# Nanobody substitutions against a Burkholderia immunity protein

A tryptophan in a surface loop, directly after a proline, marks the site examined here on immunity protein 70 of a Burkholderia polymorphic toxin system. The binder was a 112-residue nanobody, numbered sequentially along its chain. All structures and outcomes came from computational prediction, and none was measured experimentally.

Target sequence: MSVGVRVGSIVDEVGASSFFNSFFSTIWGLLEPKGPGTKYPVVSSEFYEGSVSAQHVEKALEELRAIREELKNFPPTAVIWDYEDRSKQPPWGSDISSDITSMSNYFVSSTGRDLFDLLIEAFDDAKQNKSDVAIEEV

Starting nanobody: EVQLVESGGGLVQAGGSLRLSCVASGIDISKELMAWYRQPPGNERDWVATIFGLNIRYADSVKGRFTVSRDNAKNTLYLQMNSLEPEDTATYYCWDDEYDIWGQGTLVTVSS

The predicted pose of the binder on its target:
């Protein structure tokens, strides 16, 4: 199943749901030692559950930027592909491009975009338009 | 019912080329995360390449020699293998992420 991020009439494709789950799993496992949603509740809980209300969009942006900064401290080999099943690996295993220098630039969408750039742009648009941000099947 | 069927394997001389096909049914592969793996005789299954939309990645051992492509009209994933070496001898499998399914495999034998 492929998913994207909707803001109003625009949908930005992210890619396979397993790939997007690895983004959340990495946040939970590396940045949230007290459990999922305990440090970045808008991104790692509300957004993960399917949508972020317009009134929480600015908080989501703050969280995304903080998450991106913290992930600079983790090597690409620290990825958590599936929080619920730690034996699961990315299809490429530990064979990681030299362009990927940390967990902050590890995630690249199916359309070739840096995932943090994609998400921050979508949430910035939502902030300006006073819109919700939703995850949907594409 | 979702099914993957590999074909195109065979016996080839070192330095030769083969094109493998993976025909999918029951799914639309155009948006799927898919991969090629290979299992050398007596060894574990190794990752070869992944296709994820426009994002294509290769194992170091095959970079520059193998190319993955997709024909959405035929619902078929391809692996073009050039400059084949005896070490490429393996059964080649295609895999689909969403359904976690494998084809039955196609044998490639590279003779020196």
């Amino acid at each position: 199943m492929s998913v994207g991020v909707r803001v109003g009439s625009i949908v930005d494709e992210v890619g396979a749901s397993s790939f997007f789950n690895s983004f959340f799993s990495t946040i939970w496992g590396l940045l949230e030692p007290k459990g999922p949603g305990t440090k970045y509740p808008v991104v790692s809980s509300e957004f993960y559950e399917g949508s972020v209300s317009a009134q929480h969009v600015e908080k989501a942006l703050e969280e995304l930027r903080a998450i991106r900064e913290e992930l600079k401290n983790f090597p690409p080999t620290a990825v958590i592909w599936d929080y619920e099943d730690r034996s699961k690996q990315p299809p490429w295993g530990s064979d990681i491009s030299s362009d990927i220098t940390s967990m902050s630039n590890y995630f690249v969408s199916s359309t070739g975009r840096d995932l943090f750039d994609l998400l921050i742009e979508a949430f910035d648009d939502a902030k300006q338009n006073k819109s919700d941000v939703a995850i949907e099947e594409v | 019912e979702v099914q993957l069927v590999e074909s195109g394997g065979g016996l080839v001389q070192a330095g030769g080329s083969l094109r493998l096909s993976c025909v999918a049914s029951g799914i639309d592969i155009s948006k799927e995360l898919m991969a090629w793996y290979r299992q050398p005789p007596g060894n574990e299954r190794d990752w070869v390449a992944t296709i994820f939309g426009l994002n294509i990645r290769y194992a170091d051992s095959v970079k520059g020699r193998f190319t993955v492509s997709r024909d959405n009209a035929k619902n078929t994933l391809y692996l073009q293998m050039n400059s084949l070496e005896p070490e490429d001898t393996a059964t080649y499998y295609c895999w689909d992420d969403e359904y976690d399914i494998w084809g039955q495999g196609t044998l490639v034998t590279v003779s020196s």

Each candidate was made from the best design so far and compared with it.

## K31Y and T50A

Together, K31Y and T50A were expected to reduce affinity greatly. The nanobody's Lys31, in CDR1, had hydrogen-bonded to the backbone of target Val138, and its Thr50, in CDR2, had rested against target Trp92. The candidate could not be placed reliably, so the new contacts and each substitution's share were unknown.

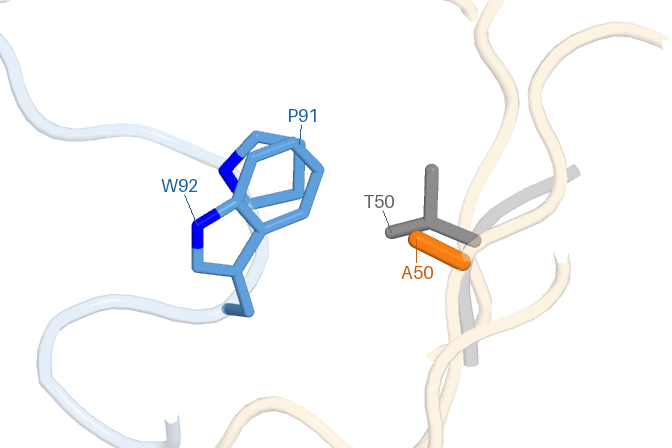
T50A near target Pro91 and Trp92, with the old side chain gray, the new one orange and target residues blue. In every panel, a dashed line is a polar contact in that particular model; the text counts only contacts that most of the models share.

## E32Y and R57V

A large reduction in affinity was predicted for E32Y with R57V. Glu32 in CDR1 had made no stable contact, whereas Arg57 in CDR2 had lain against target Trp92. Valine may have been too short to replace it, although the modelled complex was too uncertain to show this.

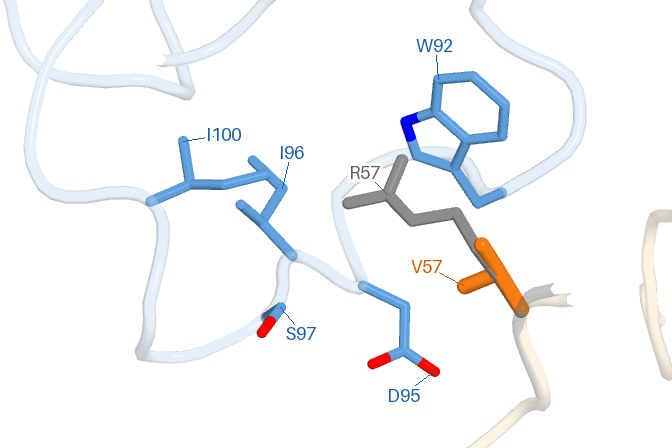
R57V, overlaid on the earlier design's pose, near target Trp92, Asp95 and Ile96.

## T50S and R57A

T50S and R57A were expected to weaken binding sharply. Both shortened CDR2 side chains that had touched target Trp92, plausibly leaving its indole ring less covered. No dependable binding arrangement emerged.

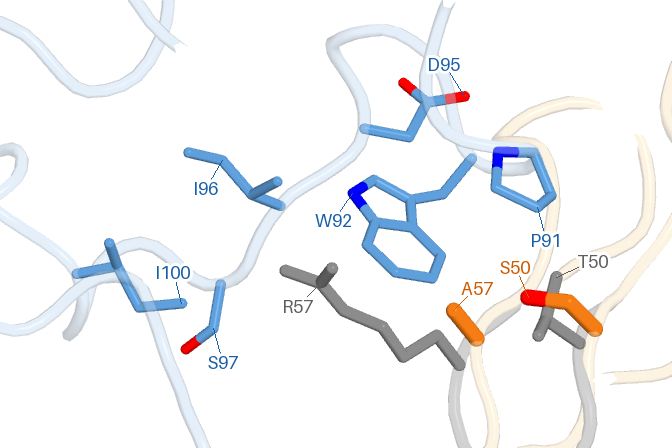
T50S and R57A near target Pro91, Trp92 and Asp95.

## G53L and R57E

Combining G53L with R57E lowered predicted affinity substantially. Gly53 in CDR2 had only grazed target Ser110, and leucine added bulk where a flexible backbone may have been needed. Glutamate reversed the charge of the nanobody residue beside target Trp92. Either could have mattered, but the structure was unresolved and the starting design was kept.

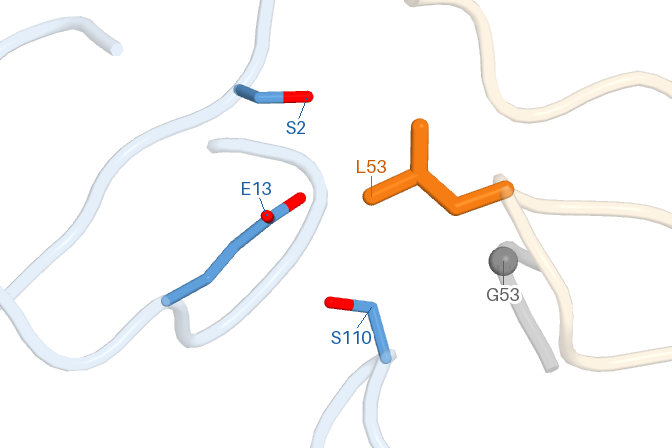
G53L with target Ser2, Glu13 and Ser110.

## E32A and F52Q

E32A with F52Q was expected to enhance affinity greatly. Phe52 in CDR2 had contacted target Gly15, Ala16, Phe19 and Ser110. Gln52 still fitted against Gly15, Phe19 and Ser110, and it formed a hydrogen bond to the Ala16 backbone. An amide can satisfy exposed backbone groups as a phenyl ring cannot, which may explain the gain. Nanobody position 32 made no stable contact in either form, though an indirect contribution remained possible. Both substitutions were carried forward.

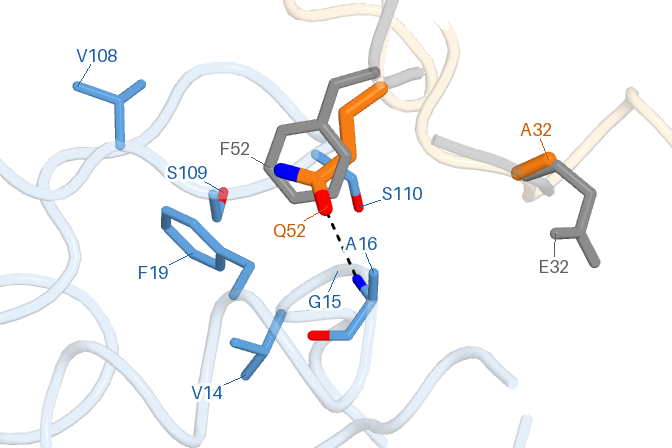
F52Q and E32A, with target Gly15, Ala16, Phe19 and Ser110.

## L33W

On its own, L33W caused a large fall in predicted affinity. Leu33 in CDR1 had touched target Ala16; tryptophan also reached Phe19, Trp81, Pro91 and Trp92. Nanobody Asn55 gained a hydrogen bond to the target's Ser109 backbone, but Thr50 lost contact with target Trp92. The large ring may have crowded the interface despite touching more of it.

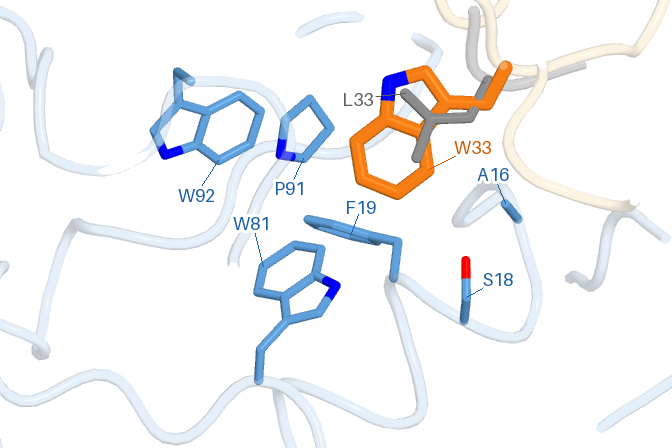
L33W among target Ala16, Phe19, Trp81, Pro91 and Trp92.

## N55Y

The single substitution N55Y was expected to enhance affinity. Asn55 in CDR2 had hydrogen-bonded to the backbone of target Val108 and leaned on Ser110. Tyrosine gave up that bond and lay across Val108, Ser110 and Gly112, while preserving the main-chain hydrogen bond to Ser110. Broader coverage of this target loop apparently outweighed both the lost bond and the loss of nanobody Lys31's contact with target Val138. This candidate became the best design so far.

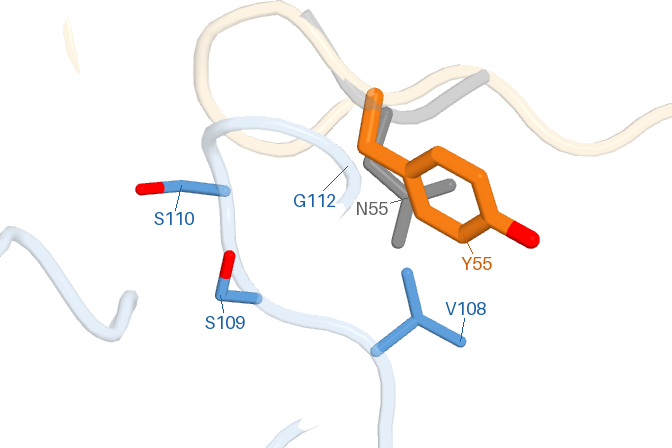
N55Y beside target Val108, Ser110 and Gly112.

## Q52F and L54E

Q52F and L54E were expected to reduce affinity severely. Restoring phenylalanine removed the CDR2 amide that bonded to the target's Ala16 backbone. Nanobody Leu54 had bonded to target Ser110 through its main chain, which glutamate could in principle also do. Suspicion therefore fell on Q52F, but no trustworthy structure was obtained.

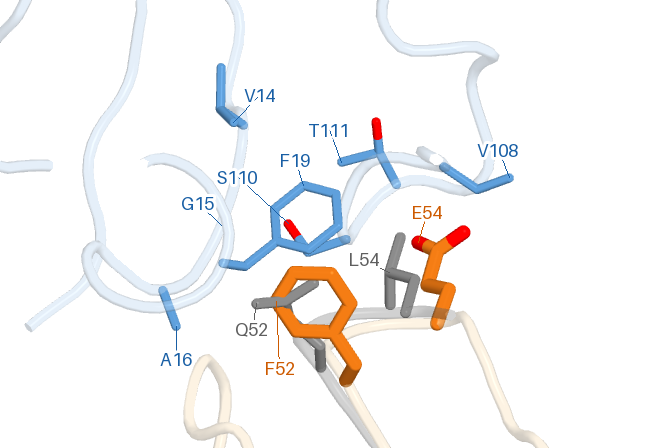
Q52F and L54E near target Ala16, Phe19, Ser110 and Thr111.

## R57L

Predicted affinity declined with R57L. In the best design so far, nanobody Arg57 both contacted target Trp92 and hydrogen-bonded to the Tyr106 backbone. Leucine kept the Trp92 contact and added Ile96, while nanobody Lys31 regained target Val138. Hydrophobic contact seemed an incomplete substitute for arginine's reach and polar tip.

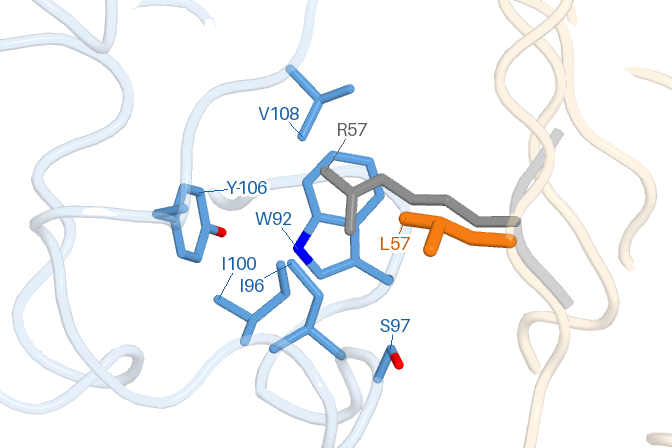
R57L near target Trp92, Ile96 and Tyr106.

## T50I and Y55L

The pair T50I and Y55L was expected to reduce affinity markedly. In CDR2, Ile50 touched target Pro91 as well as Trp92. Leu55 retained target Val108 and the main-chain bond to Ser110, but lost tyrosine's packing against Ser110 and Gly112. Framework Trp47 lost target Pro91 and gained a hydrogen bond to Asp95, while nanobody Lys31 and Glu98 gained packing with target Glu13 and Met1, respectively. Reduced loop coverage and crowding near the proline were both plausible causes.

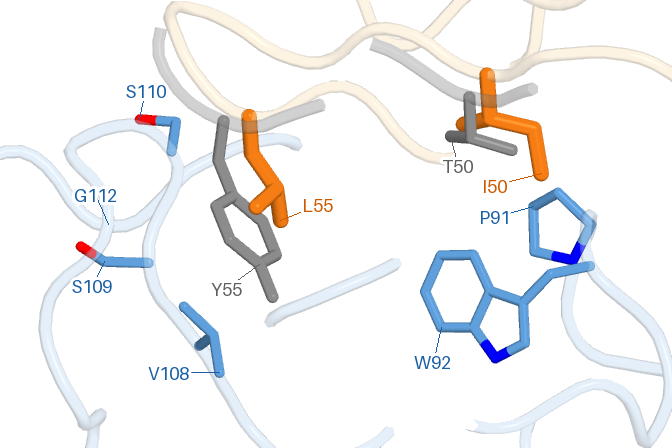
Y55L and T50I with target Pro91, Trp92, Val108, Ser110 and Gly112.

## L33M and W95F

L33M with W95F brought a steep drop in predicted affinity. The nanobody's Met33 contacted target Phe19, Pro91 and Trp92 instead of Ala16. In CDR3, Trp95 had rested on target Pro91, a common ring-to-ring pairing that the smaller phenylalanine did not maintain. Framework Tyr37 gained packing against that proline, but nanobody Lys31 lost its salt bridge to target Glu13. The two substitutions' effects could not be separated.

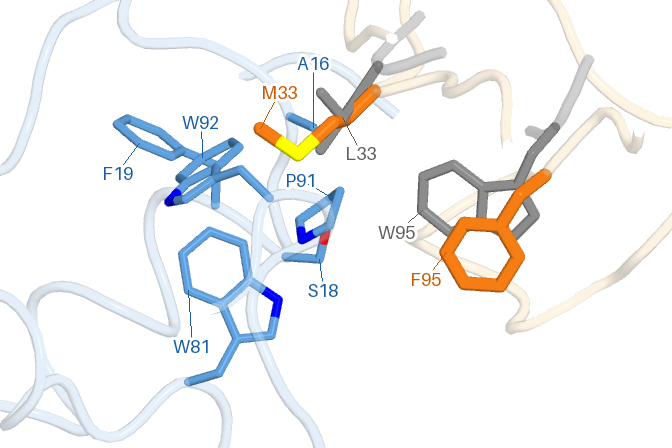
L33M and W95F near target Ala16, Phe19, Pro91 and Trp92.

## L33N

L33N was expected to reduce affinity greatly. It put a polar amide where nanobody Leu33 had met the methyl group of target Ala16, and the complex could no longer be modelled with confidence. Alongside the tryptophan and methionine results, this suggested that both leucine's shape and its nonpolar character mattered.

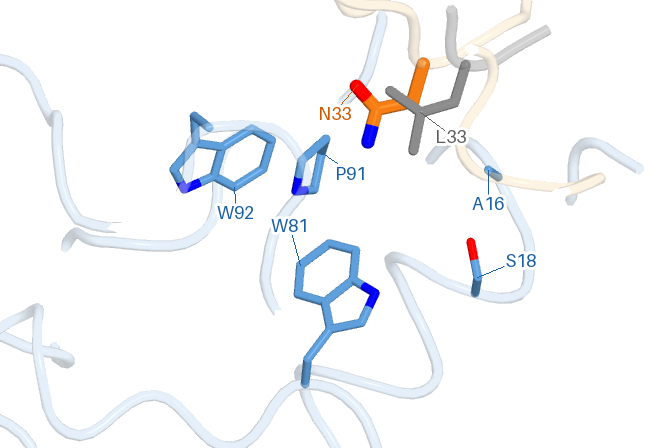
L33N near target Ala16, Ser18 and Trp81.

## K31T and W95F

Binding was predicted to be much weaker with K31T and W95F. Nanobody Lys31 had touched target Ser2 and formed a salt bridge with Glu13, an ion pair that neutral threonine could not supply. W95F again shrank the CDR3 ring that had met target Pro91. Without a credible structure, neither substitution could be singled out.

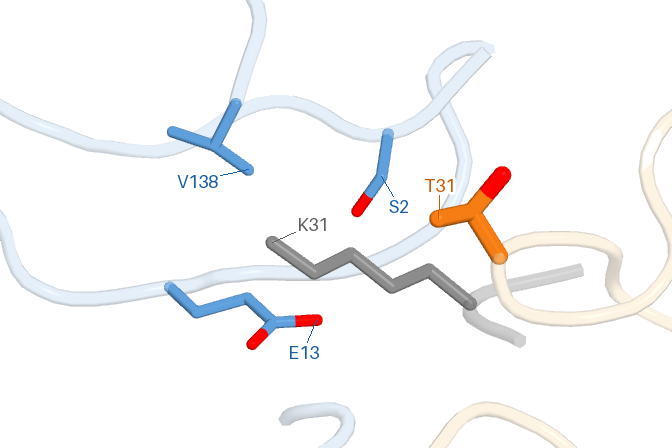
K31T with target Ser2, Glu13 and Val138.

## D97G

D97G alone was expected to reduce affinity substantially. Asp97 in CDR3 had hydrogen-bonded to Ser18 in a target helix, which glycine only brushed. Nanobody Leu33 and Tyr55 lost target Ala16 and Gly112, respectively, while Leu33 and Thr50 picked up target Pro91 and Lys31 packed against target Glu13. The aspartate may have helped hold the whole interface in register.

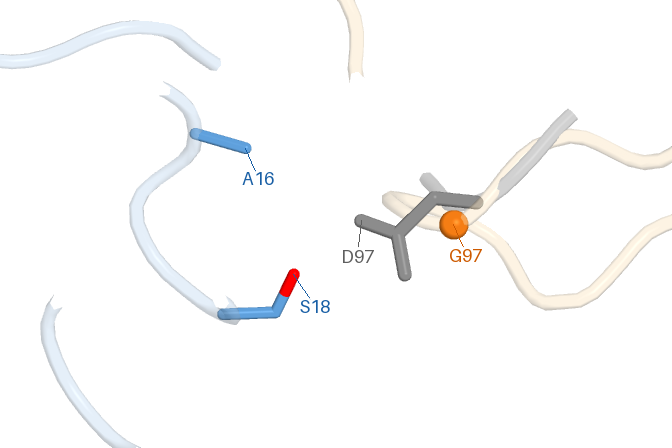
D97G beside target Ala16 and Ser18.

## L54E and A59T

L54E with A59T was expected to enhance affinity. In CDR2, Glu54 kept leucine's main-chain bond to target Ser110. Ala59 had scarcely reached target Asp95, whereas Thr59 hydrogen-bonded to it, as suits a hydroxyl facing a carboxylate. Nanobody Lys31 also recovered contact with target Val138. The new bond offered a plausible explanation, though neither substitution was tested alone. Both were retained, and the result suggested that L54E had not by itself caused the earlier loss with Q52F.

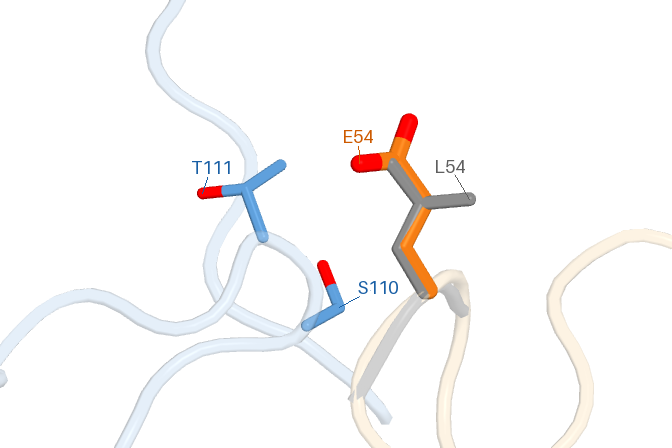
L54E near target Ser110 and Thr111.

## Q52M and T59A

A large loss of affinity was predicted for Q52M with T59A. Nanobody Met52 contacted target Gly15, Ala16, Phe19, Ser109 and Ser110 but lacked glutamine's bond to the Ala16 backbone, and Ala59 gave up the bond to target Asp95. Nanobody Lys31 and Tyr55 lost target Val138 and Gly112, respectively. Gains elsewhere, including a bond from framework Trp47 to the target's Pro91 backbone, evidently did not compensate.

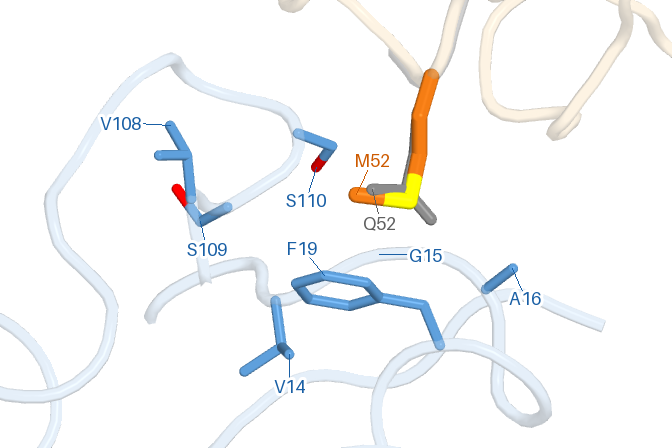
Q52M among target Gly15, Ala16, Phe19, Ser109 and Ser110.

## The best design and what the target favored

The best design overall carried E32A, F52Q, L54E, N55Y and A59T. Its interface was modelled with confidence, and it was expected to bind far more strongly than the starting nanobody.

Final nanobody: EVQLVESGGGLVQAGGSLRLSCVASGIDISKALMAWYRQPPGNERDWVATIQGEYIRYTDSVKGRFTVSRDNAKNTLYLQMNSLEPEDTATYYCWDDEYDIWGQGTLVTVSS

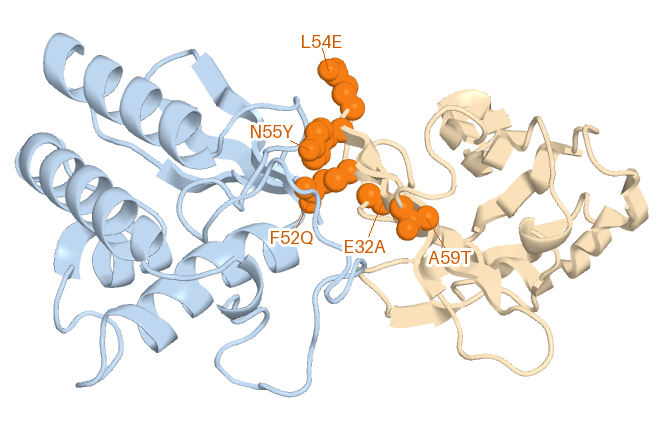
The final complex, with the target pale blue, the nanobody pale orange and side chains that differed from the start as orange spheres.

The predictions favored enclosing target Pro91 and Trp92 with nanobody Tyr37, Trp47, Thr50, Arg57 and Trp95. Single substitutions gave the clearest guidance: leucine at nanobody position 33 against target Ala16, a broad aromatic ring at 55 across the Val108–Gly112 loop, a long polar arginine at 57, and aspartate at 97 to bond with target Ser18. Paired substitutions supported, less directly, an amide at 52 for the target's Ala16 backbone, a hydroxyl at 59 for target Asp95, and lysine at 31 near target Glu13. Nanobody position 54 bound through its main chain and accepted either leucine or glutamate.

The predictions argued against bulky or polar replacements at nanobody position 33, smaller side chains around target Pro91 and Trp92, and exchanging the hydrogen-bonding groups at nanobody positions 52, 57, 59 and 97 for nonpolar ones. Touching more target residues was not enough to raise predicted affinity.